# Shaping a minibinder against ribosome-binding factor A

Target, ribosome-binding factor A from the Nitrospinae/Tectomicrobia group: MQYPRAARVAELIHAELSSLLLKEVKDPRVKNVVITRVEVSRDMRLATAHFSRYGEGRGSEEEIAEGLIGLDRAVGFLRAKLGERLELRVVPNLRFLVDRGVAYSDEIERLLAGIRKRERRKKEAR

Starting binder, 80 residues: SLEERLERAIRYFERKLRELERQLRMYRRMLKEAEAQGADEHKILTIEVKIAQLQIIYNFTLRQYKEARMLLKKVRAEAQ

Co-folded model of the target and the binder:
């Protein structure tokens, strides 16, 4: 359960973090990352941002893993910018977790990946 | 069969694309209304972020849809 103040801070972080990832982080690993939800702890010291990544054809699990690496590398920059934009005296630590709510999409992506692999093997055998 | 699986995937993508198009139209209208009303900066940012995120998802879904259709054509051609 989120407390009202924590919920408000979570909303602000969600919007500003998403904007920063779209406009200011240049690391290609965070390209096409979507923050789906943010939760803030009772003591306001931890923000957990859930994300998905809509990559360009390498398979969702590999692209999500790259996204997490890129997000983790950007944490210091993101925290500093959140502090500036939200004028927070104490900025919560950021933690990133994969949003597992896209399971059906992952199965379709695995189907397409399997078909691509079969088509490549057919071409190589010719 | 591989053809049937691709046909199911294509129908899923078509439904998803229609839903995303509807949502994009709705949020773009909301943005115009919010701007016209002089809504605060945070409200404008929130709507703009939502549109950008939906666009990312739309572009990804469209790529998968086009790929699935291309693969279905190949599978059907090989099966004749």

The site includes a target helix bearing Leu12, Ala15, Ser18 and Leu22, a strand around Val34, a loop at Tyr54, and another helix bearing Ile108, Leu112, Ile115 and Arg116. The binder's second helix spans these regions, while its first meets the stretch around Ile108 and Ile115.

All structures and binding effects here are model predictions, not experimental findings. Each variant is made from and compared with the incumbent, the best design so far, and its changes are kept only if it becomes the new incumbent.

## 1. E67M

Binder Glu67, in helix 2, forms a salt bridge with target Arg116. The computed call on E67M: far worse. The model finds no reliable binding arrangement, probably because uncharged methionine cannot replace the ion pair.

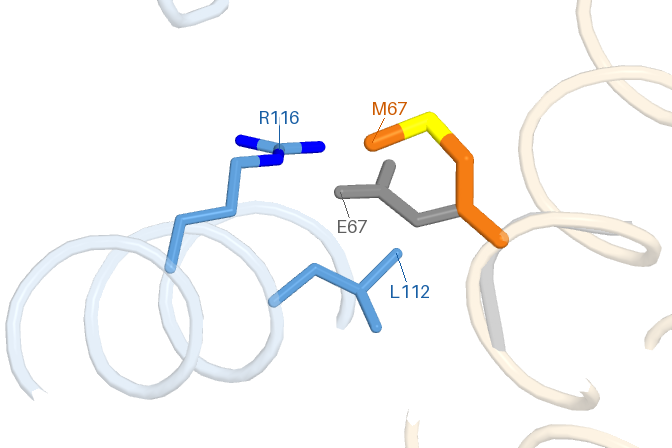
E67M overlaid on the earlier pose near target Leu112 and Arg116, with the old side chain gray, the new one orange and target residues blue. In every panel, a dashed line is a polar contact in that particular model; a bond that most other predictions lack is treated as absent in the text.

## 2. R63P and E67A

Binder Arg63 hydrogen-bonds to the backbone of target Gly55 and touches Glu56, while binder Glu67 pairs with target Arg116. Predicted outcome for R63P with E67A: a large loss of affinity. Again no convincing complex emerges. Proline may distort helix 2 and alanine cannot form the salt bridge, so either could be responsible.

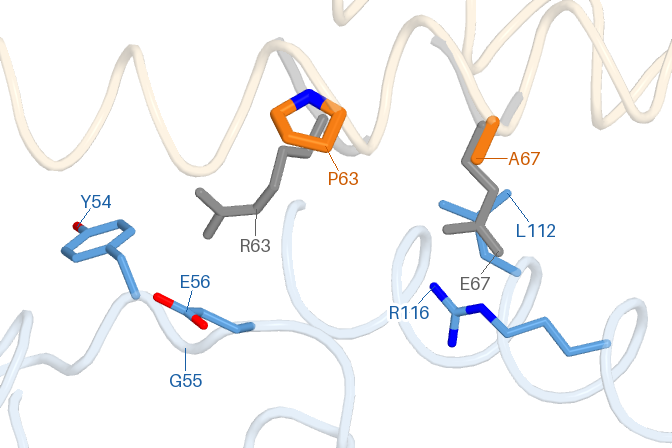
R63P and E67A overlaid on the earlier pose near target Gly55, Glu56 and Arg116.

## 3. V49H

Binder Val49, in helix 2, rests against target Ser18 and Ser19. The binder with V49H is expected to bind far less avidly than the incumbent. Its placement becomes uncertain, perhaps because a ring is too bulky where the helices meet.

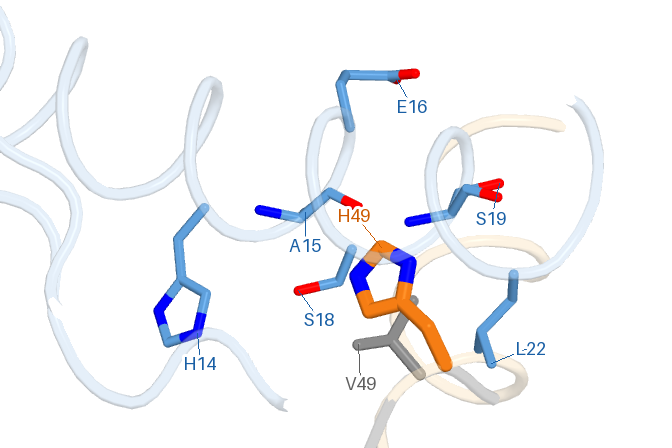
V49H beside target Ala15, Ser18, Ser19 and Leu22.

## 4. V49K and F60Y

The same valine changes along with binder Phe60, which lies against target Tyr54. For V49K with F60Y, the modelled call is far worse. No dependable pose results. A long, charged lysine may fit poorly at position 49, though this pair cannot separate the two effects.

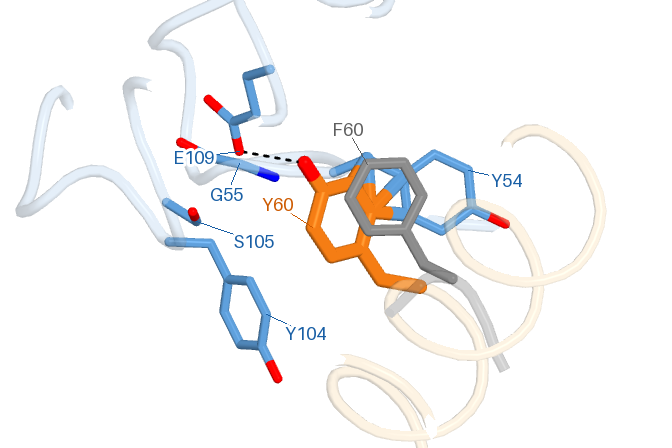
F60Y near target Tyr54, Gly55 and Tyr104.

## 5. L2Y

Binder Leu2, at the start of helix 1, touches target Ile115. The prediction for L2Y is essentially unchanged affinity. Tyrosine keeps that contact and also reaches target Leu111 and Arg118, suggesting that extra contact at this edge is worth little.

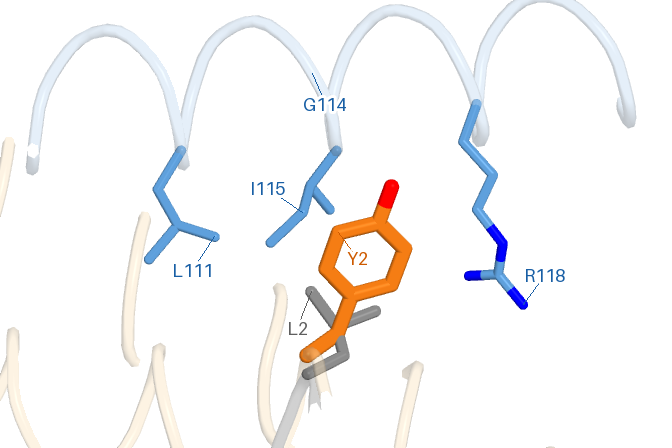
L2Y with target Leu111, Ile115 and Arg118.

## 6. V49N

V49N replaces the binder valine facing target Ser18 and Ser19. In the model, this variant binds less avidly than the incumbent.

Asparagine still touches both serines and adds a hydrogen bond to the backbone of target Ala15. Binder Glu48 gains a salt bridge with target Lys23, but binder Gln53 loses its bond to the backbone of target Ile35. The new bonds may not repay the cost of stripping water from an amide. Every replacement so far is consistent with a preference for a compact, nonpolar residue.

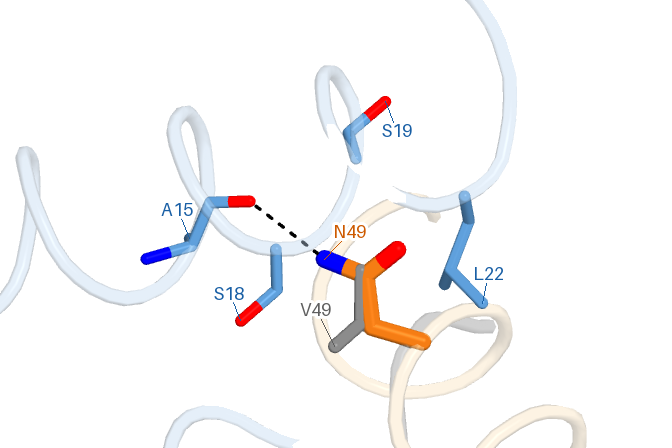
V49N facing target Ala15, Ser18, Ser19 and Leu22.

## 7. H42F and L71Y

Toward opposite ends of helix 2, binder His42 touches target Leu12 and binder Leu71 touches target Ile115. The computed call on H42F with L71Y: better. This variant becomes the incumbent.

Phe42 covers target Leu12 and Ala15, and Tyr71 reaches target Ile115 and Glu119. Binder Lys74 now pairs with Glu119, whose like-charge encounter with binder Glu78 disappears, and helix 1 gains contacts with target Ile108 and Leu111. Fuller packing and better charge pairing may both help, but neither change can be credited alone.

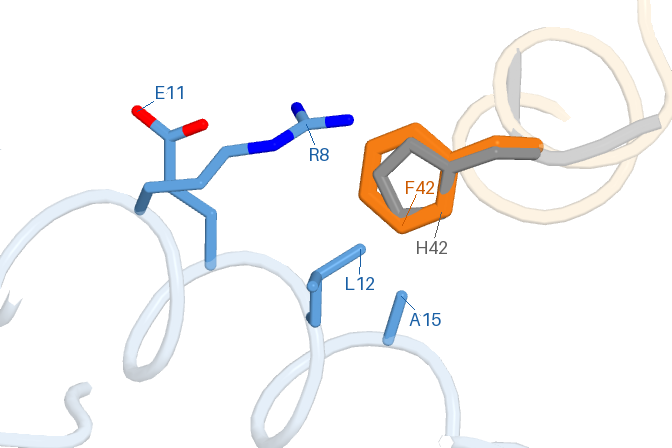
H42F among target Arg8, Glu11, Leu12 and Ala15.

## 8. Q53H

Binder Gln53, in helix 2, touches target Val34 and hydrogen-bonds to target Ser18 and the Ile35 backbone. Predicted outcome for Q53H: a gain of affinity, so the change is carried forward. Histidine keeps only the Val34 contact. Its more rigid ring may sit well against the strand, but the contacts do not explain the gain.

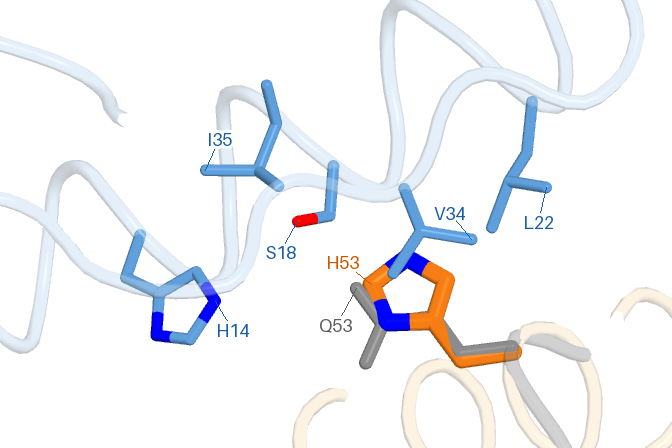
Q53H near target Ser18, Val34 and Ile35.

## 9. Y12E

Binder Tyr12, in helix 1, lies against target Tyr104 and Ile108. With Y12E, the binder is predicted to bind about as avidly as the incumbent. Glutamate retains only the Ile108 contact, so the aromatic ring appears dispensable.

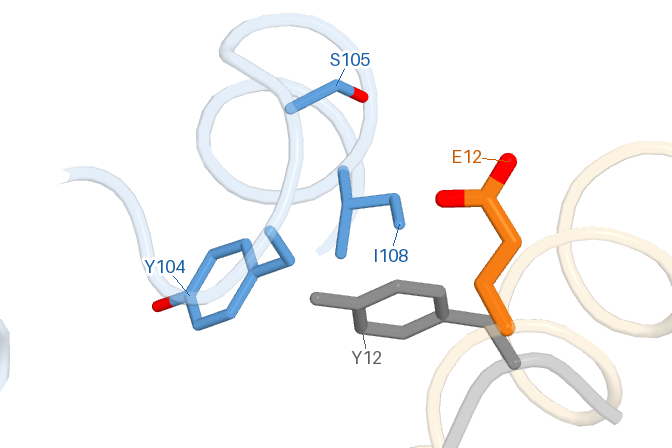
Y12E beside target Tyr104, Ser105 and Ile108.

## 10. I57L and Q64D

In helix 2, binder Ile57 touches target Tyr54, and binder Gln64 hydrogen-bonds to target Tyr104 and Arg116. The modelled call on I57L with Q64D: far worse.

Leu57 still meets Tyr54. Asp64 keeps the Tyr104 bond, touches target Leu112 and forms a salt bridge with Arg116. However, binder Leu2 and Ala9 lose their contacts with target Ile115 and Ile108. Leucine's different branching or the shorter, charged aspartate may shift how the binder sits.

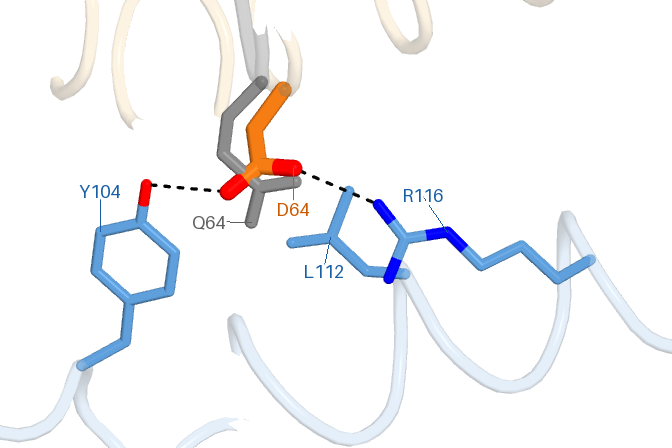
Q64D with target Tyr104, Leu112 and Arg116.

## 11. L2E and Y12S

Binder Leu2 contacts target Ile115, and binder Tyr12 contacts target Tyr104 and Ile108. The predicted outcome of L2E with Y12S is no real change in affinity. Glu2 stays against Ile115 and pairs with target Arg118, while Ser12 only grazes Ile108. The effects could cancel, but the earlier single changes suggest that both positions are simply tolerant.

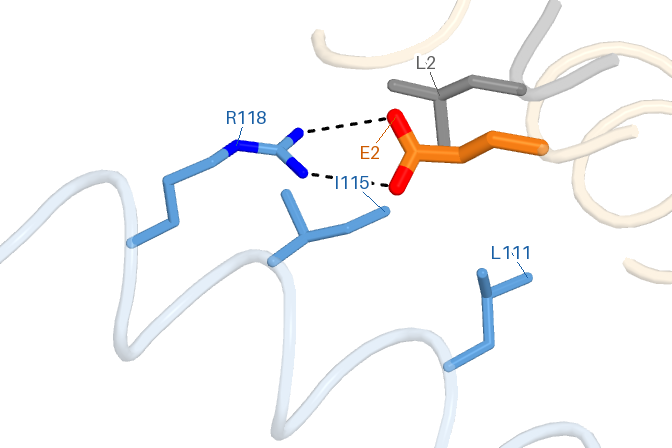
L2E near target Leu111, Ile115 and Arg118.

## 12. A36E

Binder Ala36, late in helix 1, has no lasting contact with the target. The A36E binder is expected to bind about as avidly as the incumbent. Glutamate makes no steady contact either, which probably explains the result.

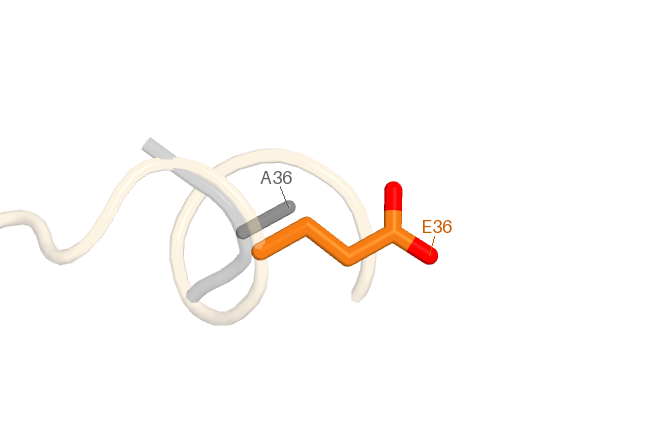
A36E, with no target residue close enough to draw.

## 13. E48Q

Binder Glu48, in helix 2, just brushes target Lys23. The computed call on E48Q: no appreciable difference. Glutamine is equally marginal, so the charge seems to contribute little.

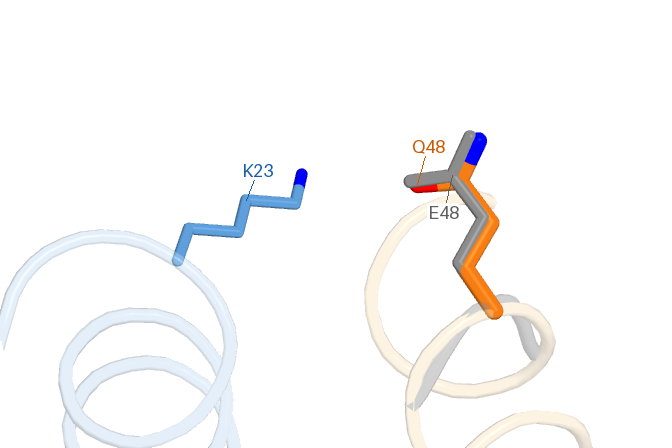
E48Q beside target Lys23.

## 14. R5V

Binder Arg5, in helix 1, leans on target Leu111. Predicted outcome for R5V: about the same affinity. Valine preserves the contact, presumably substituting for the hydrocarbon part of arginine.

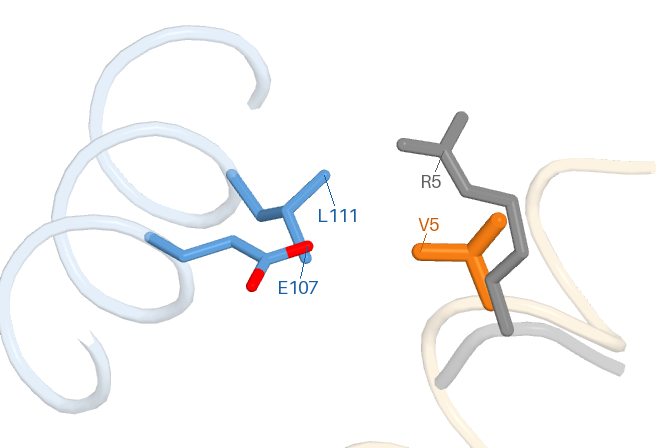
R5V with target Glu107 and Leu111.

## 15. F60Y

In the incumbent, binder Phe60 touches target Tyr54, Gly55 and Tyr104. With F60Y alone, the binder is modelled to bind about as avidly as before. Tyrosine has the same neighbours, so its hydroxyl appears to add little. This points toward V49K as the problem in variant 4, although the background differs.

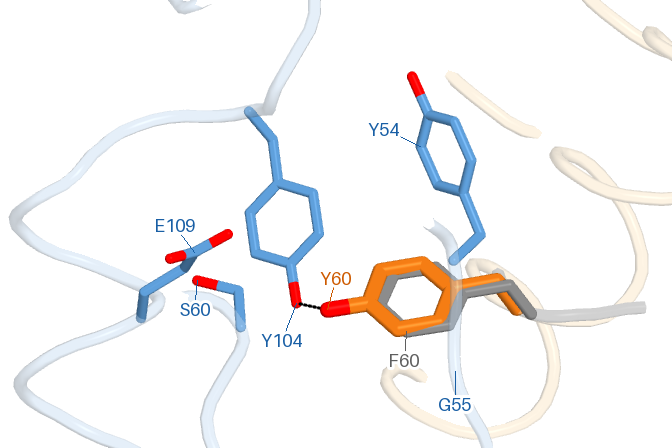
F60Y among target Tyr54, Gly55, Tyr104 and Glu109.

## 16. F13S and H53Q

Binder Phe13, in helix 1, rests on target Ile108, and binder His53 on target Val34. For F13S with H53Q, the computed call is no clear difference.

Ser13 scarcely reaches Ile108, Gln53 regains its bond to target Ser18, and binder Arg63 gains a salt bridge with target Glu109. Since histidine was favored at position 53, a benefit from shrinking residue 13 may offset the reversal.

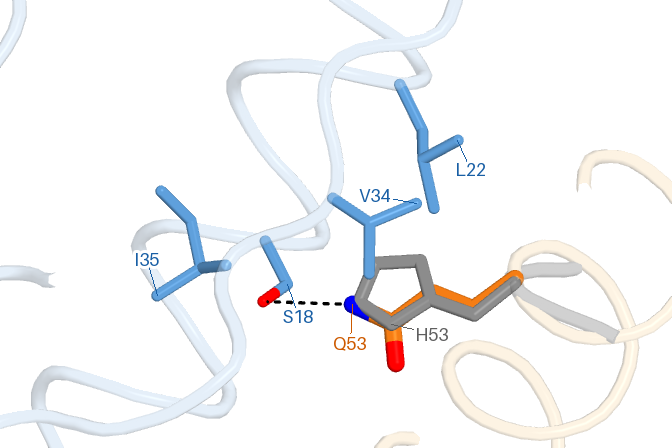
H53Q near target Ser18, Leu22, Val34 and Ile35.

## 17. F13A

F13A removes the binder ring resting on target Ile108 and leaves binder His53 in place. Predicted outcome: a gain of affinity, making this the incumbent.

Alanine hardly touches Ile108, but binder Arg63 pairs with target Glu109 and binder Gln64 hydrogen-bonds to target Asp106. There are apparent costs: Arg63 approaches the like-charged target Arg116, binder Tyr71 leaves target Glu119, and binder Glu78 loses its salt bridge with target Lys122. Removing bulk from helix 1 may let helix 2 settle more favorably.

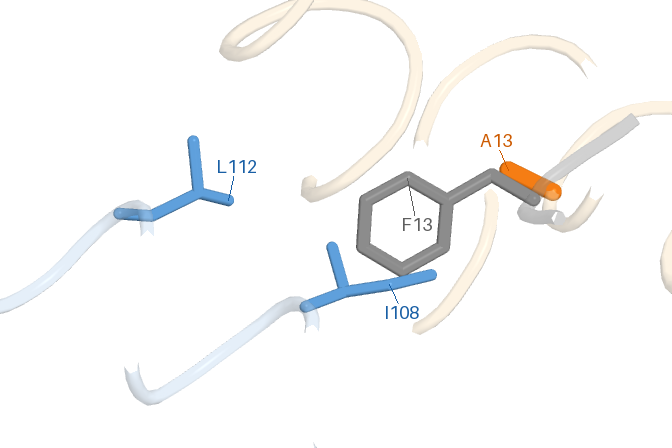
F13A beside target Ile108 and Leu112.

## The resulting design

The best design overall carries F13A, H42F, Q53H and L71Y. It is predicted to bind far better than the start, with a confidently modelled interface.

Its sequence: SLEERLERAIRYAERKLRELERQLRMYRRMLKEAEAQGADEFKILTIEVKIAHLQIIYNFTLRQYKEARMYLKKVRAEAQ

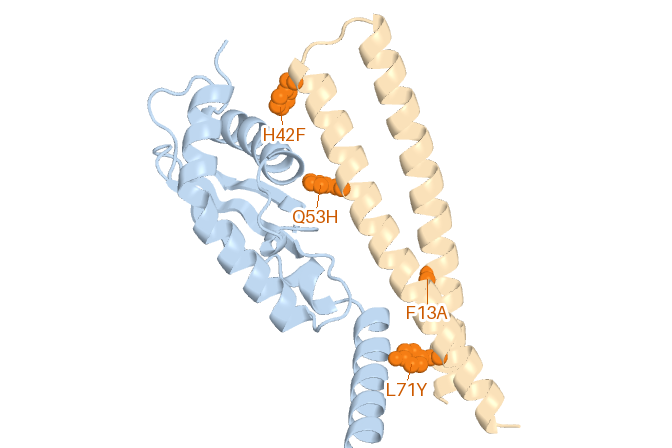
The whole final complex, with the target pale blue, the binder pale orange and side chains that differ from the start as orange spheres.

## What this target wants

The predictions favor an interface carried by binder helix 2, with compact, nonpolar Val49 against target Ser18 and Ser19, acidic Glu67 opposite target Arg116, and His53 on target Val34. Aromatic binder residues at 42 and 71 are favored as a pair, and either phenylalanine or tyrosine serves at 60, beside target Tyr54.

On helix 1, the predictions prefer small Ala13 to phenylalanine. Binder positions 2, 5, 12, 36 and 48 tolerate the changes tried.

They argue against larger or polar residues at 49, removing the acid at 67, and the combinations R63P with E67A and I57L with Q64D. An added hydrogen bond or salt bridge does not by itself raise predicted affinity, and the fit of the whole helix appears to matter more.